Engineer: The target is a bacterial MaoC-like domain-containing protein: MNLYFEDFEVGEKFSTPGRSIFNTDIVNFVGLTGMYEDLFCNLEYIEKASAFKKRIVPGALTLSVSVGLFSRTCWFDKTGLALTGFRKINFINPLVPGDTIRNECEVIGKQESERRDGGILTLQVIVKNQRDEDIVSYQTLGLMAKRG

The starting minibinder is: SEREERREKLEQILAYADEQFEKGGVDSLELKIVPLEPGSKEFRQTVRNTKTGESKTFTVRPAAPEQLKRSGPVYRVTLSRRMFPRVVRKLLED

Predicted complex (target, then binder):
């Protein structure tokens, strides 16, 4: 189901499929990244010292899962050539284990690329939870294949 | 033929979507796709008007069902008027 650079126009909106995030995801992310902080790993610390009284999902994990949700559209499998940048990343509300997120997206820019006969697609992304609260906002720049 | 069935189904889906985009001035439609049964090549495709809640379900045979299954147990997206036909065509004719 690959979409190409030409298939997106500025102003178009879409959403991705959703995914729940659980404690297992946090454990795996901490293990992968080495982010062994009491805020994520020590329930006694969290209970006594954290404002949230629950283990929160690391912001970087939420961002990484959000980027992965584009793969679940099946639009980018062979046409999303490279993630070339992030802009204006803002972490707005906390996410806790058991929450479900999705991306709500708008195409905000398209630029021809002289390299590889492709184009840069710029998306405004709002990550929302199951209560329609904004969790993370960011812009992604992706190199897209053209038809051809 | 299976190809002709896909084309006829595509036309029905796009006609319904056009009707829904005209009703209520909705900016996007929800597209939900679930296999009829685990491992099935037939899928239940539901098109929902996000403003009115009206929906219609079609039985479809996607051109590349294994790709769709990699999306997880439920494929669910919302699509603007210009994007909707592009995605549905790719689903059924790709």

Analyst: All structures and binding effects here are inferred by computation rather than observed.

Engineer: Does T78S in the binder cost us any binding?

Analyst: No, predicted binding holds. Binder Thr78, on strand 4, pairs backbone to backbone with target Ser15. Serine gives up some packing and a hydrogen bond, but keeps that pairing and a hydroxyl bond to Ser15, which may be enough. The parent sequence, our best design so far, stays unchanged.

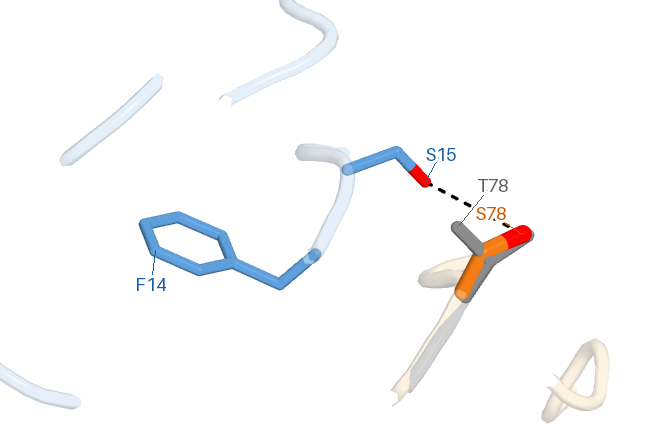
T78S beside target Phe14 and Ser15, with the old side chain gray, the new one orange and target residues blue. These views use one predicted model apiece and draw its polar contacts as dashes; the text follows the consensus of the predictions, so the two can differ.

Engineer: Is V77D with D94N an improvement or a regression?

Analyst: A large predicted regression, so neither stays. Binder Val77 rests against target Pro17 and Trp75, while binder Asp94 hydrogen-bonds to the backbone of target Met1. The variant cannot be placed reliably. Burying a charge at position 77 is a plausible cause, but this step doesn't separate the mutations.

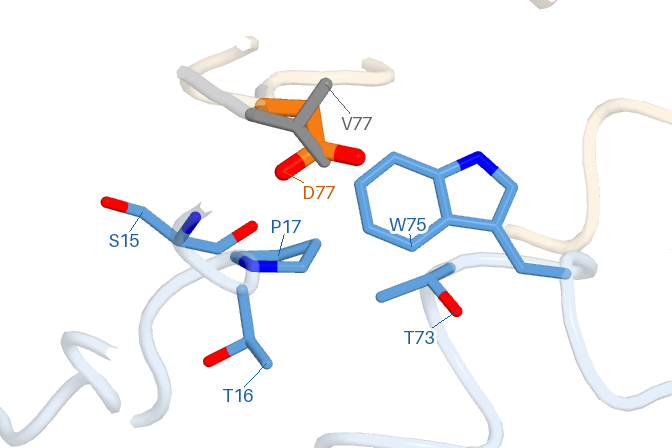
V77D with target Ser15, Pro17, Thr73 and Trp75.

Engineer: Is M83E an upgrade?

Analyst: No, it models as a severe downgrade. Binder Met83, on helix 3, nestles among target Phe8, Glu12, Phe14 and Trp75. With glutamate, no dependable binding arrangement emerges, probably because an acid suits neither the aromatic rings nor the nearby negative charge. Methionine stays.

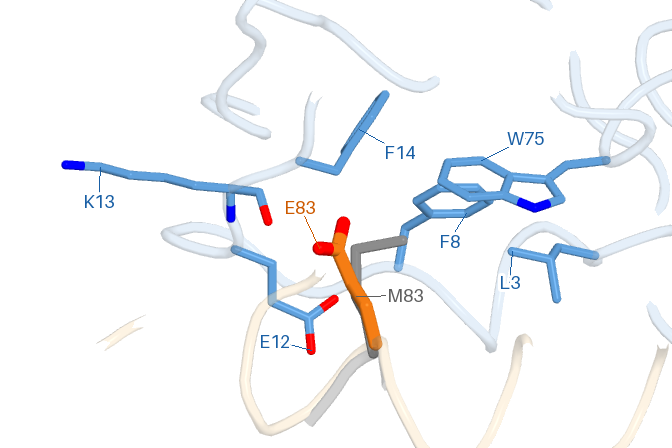
M83E overlaid on the parent's pose, among target Phe8, Glu12, Phe14 and Trp75.

Engineer: How's binding affected by R76F?

Analyst: Negatively, the prediction says, so it is dropped. Either side chain only grazes target Thr16 and Pro17, so the ring gains little. Elsewhere, binder Ser71 stops packing against target Arg72 and changes how it hydrogen-bonds there, suggesting an indirect cost.

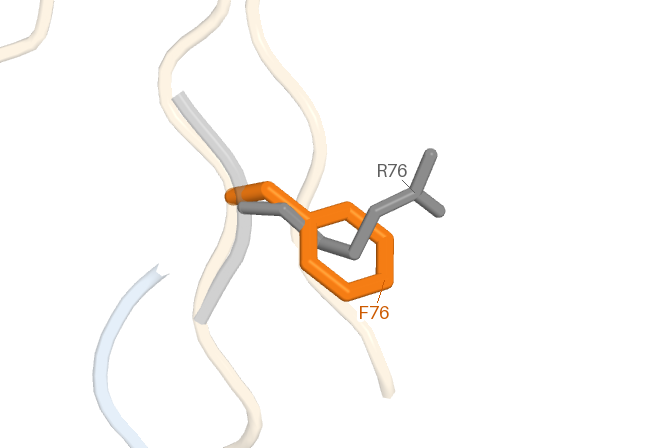
R76F, with no target residue near enough to draw.

Engineer: Is Q67R with R76M predicted to bind more strongly?

Analyst: No, it is expected to bind more weakly. Binder position 67, on helix 2, trades a hydrogen bond to target Met1's backbone for one to Asn2, while position 76 stays peripheral. Binder Ser71 again loses its packing against target Arg72. That hints at a cost of replacing binder Arg76, though either mutation could contribute. Neither is kept.

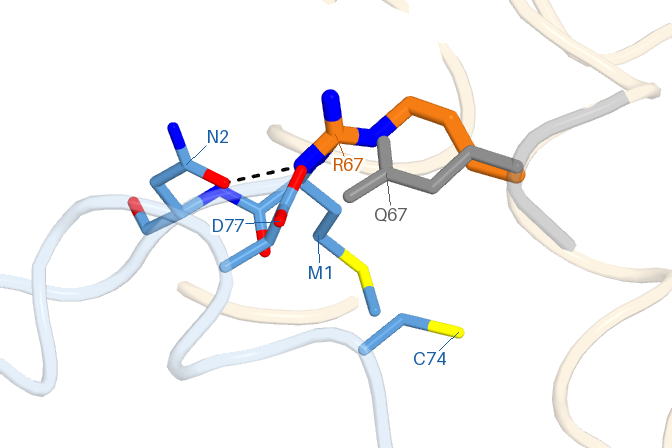
Q67R near target Met1, Asn2, Cys74 and Asp77.

Engineer: Would Y75E with R86K hurt the binder's grip?

Analyst: Yes, predicted binding weakens sharply, and both are discarded. Binder Tyr75 lies against target Met1 and Thr73, hydrogen-bonding to Thr73's backbone and to Trp75. Glutamate merely brushes target Pro17, and binder Ser71 lets go of target Arg72. Binder Lys86 retains arginine's contacts with target Asp7 and Glu12 and adds a salt bridge to Glu9. Losing the tyrosine therefore seems the likelier cause, though it isn't isolated.

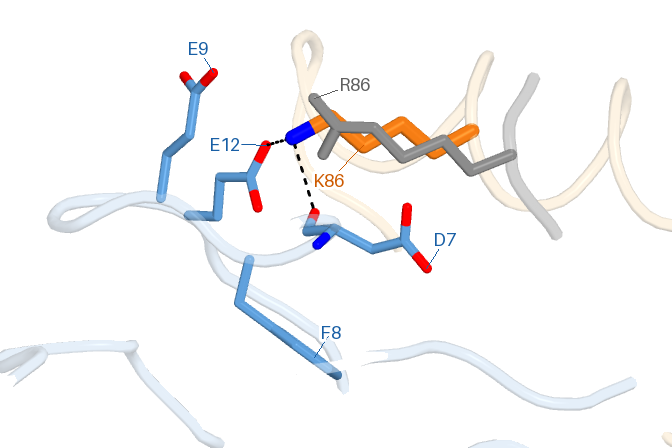
R86K with target Asp7, Phe8, Glu9 and Glu12.

Engineer: Does T78M cost us anything?

Analyst: Yes, some predicted binding is lost, so threonine stays. Methionine preserves the backbone pairing and packing with target Ser15, but lacks the hydroxyl that threonine and serine share. The missing side-chain hydrogen bonds probably explain the difference.

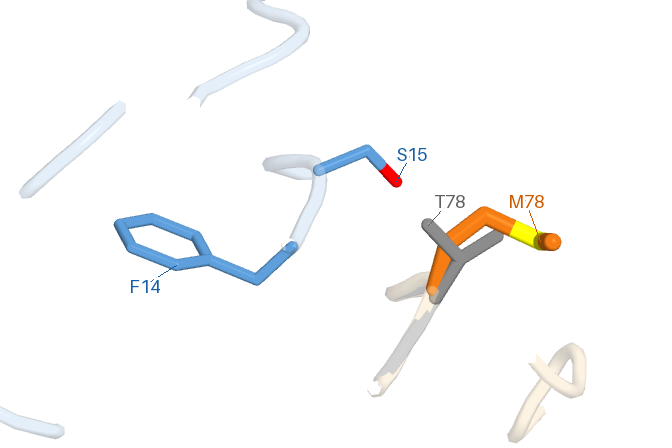
T78M beside target Phe14 and Ser15.

Engineer: Is D94E an improvement or a regression over the parent sequence?

Analyst: Neither; it is computed to be on par and isn't adopted. The binder's terminal residue loses its hydrogen bond to target Met1's backbone and finds no lasting replacement, so that bond appears dispensable.

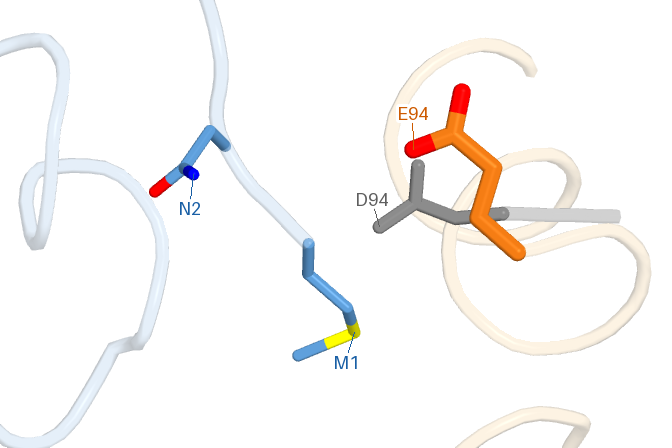
D94E near target Met1 and Asn2.

Engineer: Is M83L an upgrade?

Analyst: Yes, a predicted upgrade, and it enters the parent sequence. Leucine keeps methionine's contacts with target Phe8, Glu12 and Phe14, but not Trp75. The contacts alone don't explain the gain; perhaps a less flexible hydrophobic side chain settles more readily against these rings.

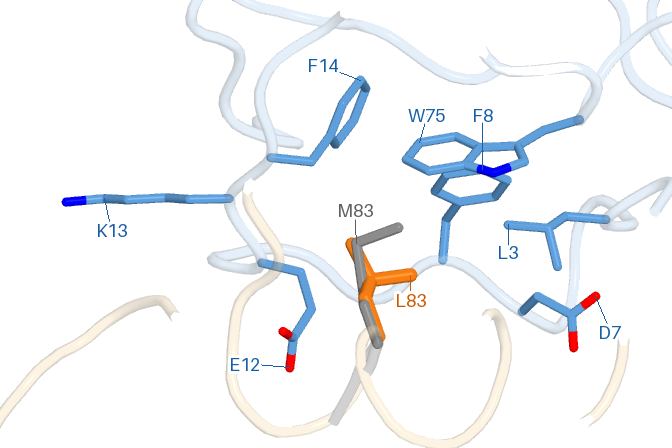
M83L among target Phe8, Glu12, Phe14 and Trp75.

Engineer: How's binding affected by S28Q with T78S?

Analyst: It isn't, really, according to the prediction. In a binder loop, Gln28 leans on target Lys13, which serine hardly reaches. Binder Ser78 again sheds some contact with target Ser15, and binder Val77 loses contact with target Thr16. These shifts may cancel or simply be small. Neither mutation is kept from this step.

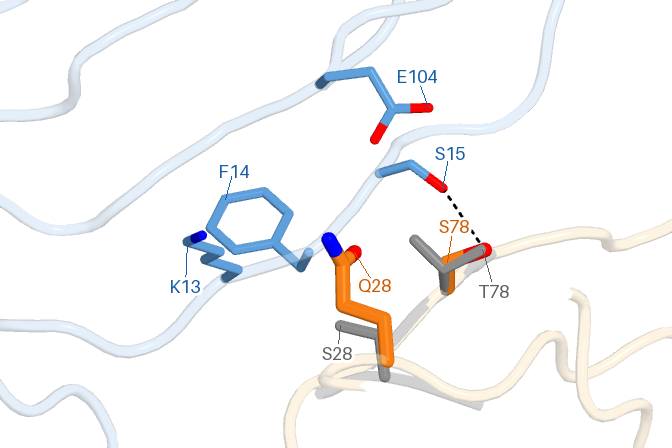
T78S and S28Q with target Lys13, Phe14, Ser15 and Glu104.

Engineer: Is S28Q with A63V predicted to bind more strongly?

Analyst: Yes, modelled binding is stronger, and both join the parent sequence. Binder Gln28 again reaches target Lys13, while loop position 63 has no persistent target contact before or after. Binder Tyr75 shifts its packing from target Met1 to Cys74, and binder Val77 again leaves target Thr16. Neither mutation appears alone, so the credit is unresolved.

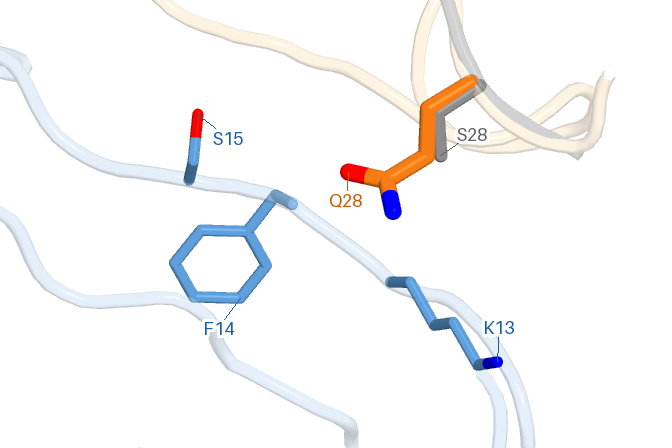
S28Q near target Lys13, Phe14 and Ser15.

Engineer: Would T59V hurt the grip?

Analyst: No, binding is expected to hold steady. Neither residue at this position on binder strand 3 engages the target consistently. The parent sequence keeps threonine.

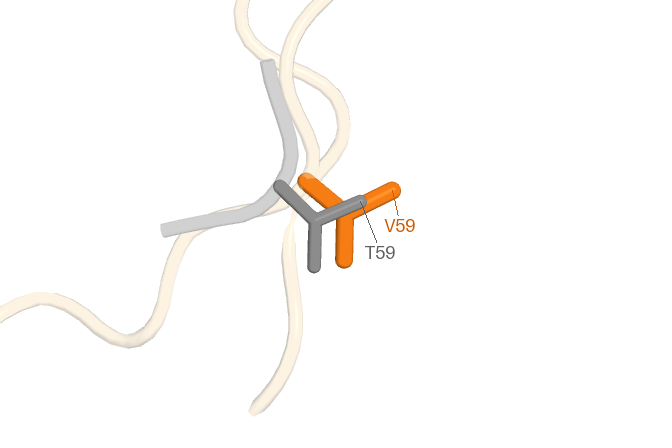
T59V, with no target residue within drawing range.

Engineer: Does E11D with T78S cost any binding?

Analyst: No predicted cost, but no gain to carry forward. Binder position 11, on helix 1, stays off the interface with either acid. Binder Ser78 loses packing and a hydrogen bond as before, while retaining the backbone pairing and a hydroxyl bond with target Ser15.

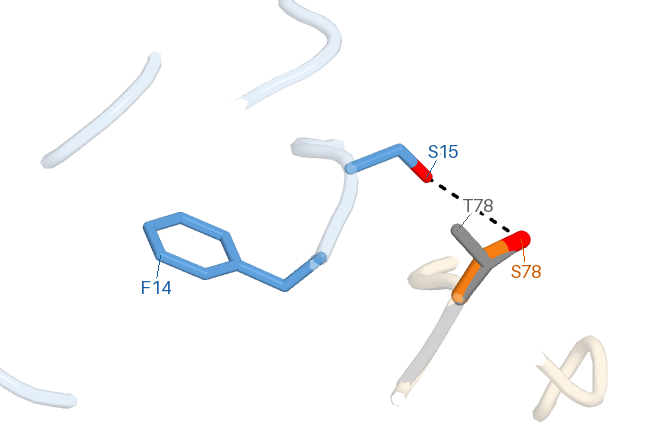
T78S next to target Phe14 and Ser15.

Engineer: Is L83Q an improvement or a regression?

Analyst: A large computed regression, so leucine stays. Where leucine presses against target Phe8 and Phe14, glutamine only skims them. Nearby, binder Ser80 loses hydrogen bonds to target Glu12 and Lys13. Together with M83E, this suggests the patch needs a hydrophobic partner, since even an uncharged polar one fares badly.

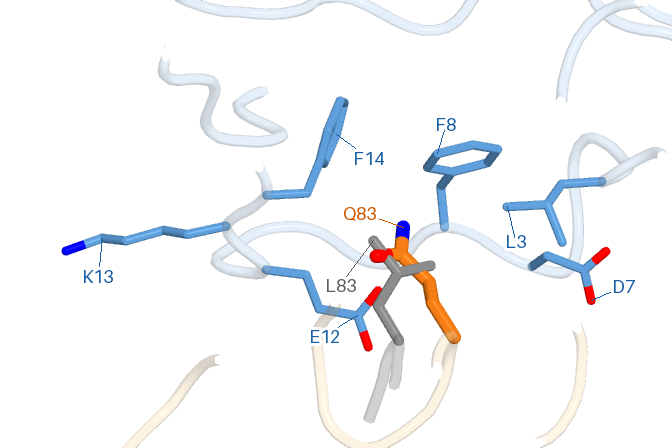
L83Q among target Phe8, Glu12, Lys13 and Phe14.

Engineer: Is V77Y an upgrade?

Analyst: No, a steep predicted downgrade, and valine stays. Tyrosine keeps the contacts with target Pro17 and Trp75, and also packs against Thr73 and hydrogen-bonds to its backbone. But binder Tyr75 loses those very interactions with target Thr73, and binder Arg70 stops packing against target Asp77. The bulky ring seems to displace its neighbour, so its new contacts come at a price.

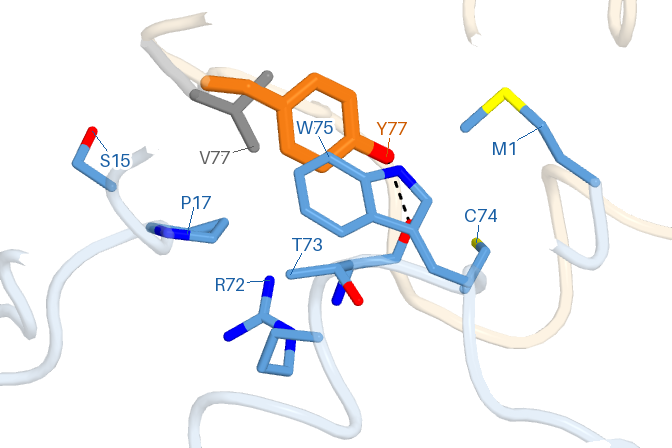
V77Y with target Pro17, Thr73, Cys74 and Trp75.

Engineer: How's binding affected by T78W?

Analyst: Negatively in the model, so it is set aside. Tryptophan keeps the backbone pairing with target Ser15 and reaches Arg102, while binder Tyr75 slips off target Cys74. As with methionine, the hydroxyl bonds disappear, and extra packing apparently doesn't compensate.

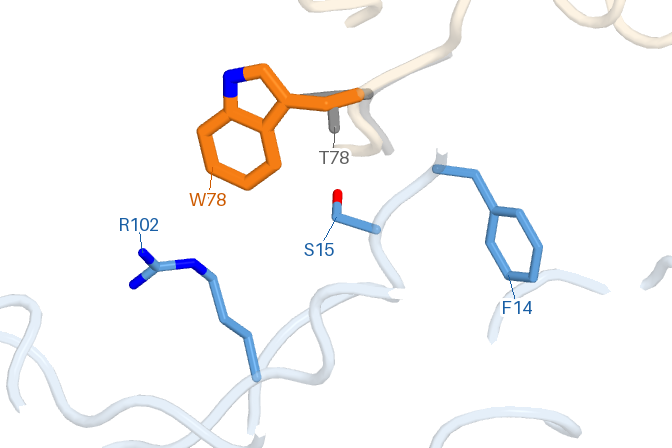
T78W beside target Phe14, Ser15 and Arg102.

Engineer: Is R82K predicted to bind more strongly?

Analyst: Yes, predicted binding is stronger, and the mutation is kept. In this binder loop, lysine preserves arginine's packing and backbone hydrogen bond with target Glu12 and adds a salt bridge to Glu9. The charge is unchanged, so the benefit probably comes from placing it better.

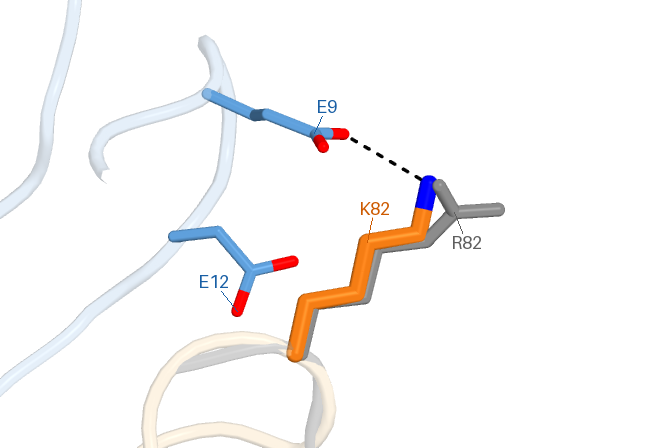
R82K with target Glu9 and Glu12.

Engineer: Which design is best overall?

Analyst: The one carrying S28Q, A63V, R82K and M83L, predicted to bind far better than the start, with a confidently modelled interface: SEREERREKLEQILAYADEQFEKGGVDQLELKIVPLEPGSKEFRQTVRNTKTGESKTFTVRPVAPEQLKRSGPVYRVTLSRKLFPRVVRKLLED

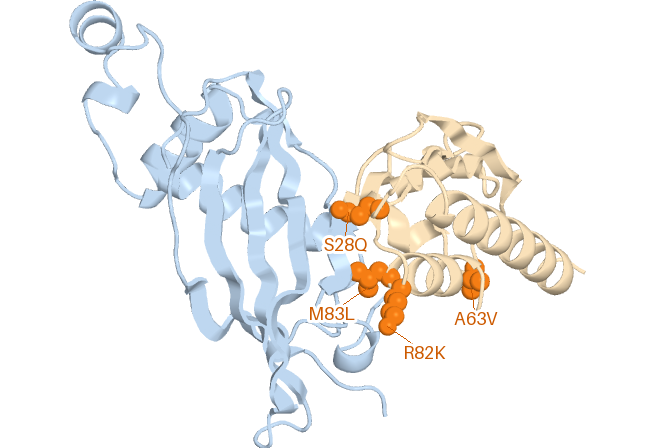
The final complex, with the target pale blue, the binder pale orange and side chains that differ from the start as orange spheres.

Engineer: What does this target want from a binder?

Analyst: The predictions favor a binder strand and adjoining loop that pair with the backbone of target Ser15 and Lys13. Binder position 78 prefers a small hydroxyl side chain, threonine or serine. Binder Tyr75 supplies packing and hydrogen bonds along target Thr73 to Trp75, while binder Val77, Leu79 and Val87 cover target Trp75. Binder position 83 needs a hydrophobic residue against target Phe8 and Phe14, with leucine the best of those tried.

Around that core, the models favor complementary charges: binder Lys82 and Arg86 by target Glu9, and binder Arg70 by target Asp77. They argue against polar residues at binder position 83, a bulky ring at 77 and large side chains lacking a hydroxyl at 78. Replacing binder Arg76 also looks unfavorable, as do acids at 75 and 77, though the evidence on those acids comes only from paired mutations.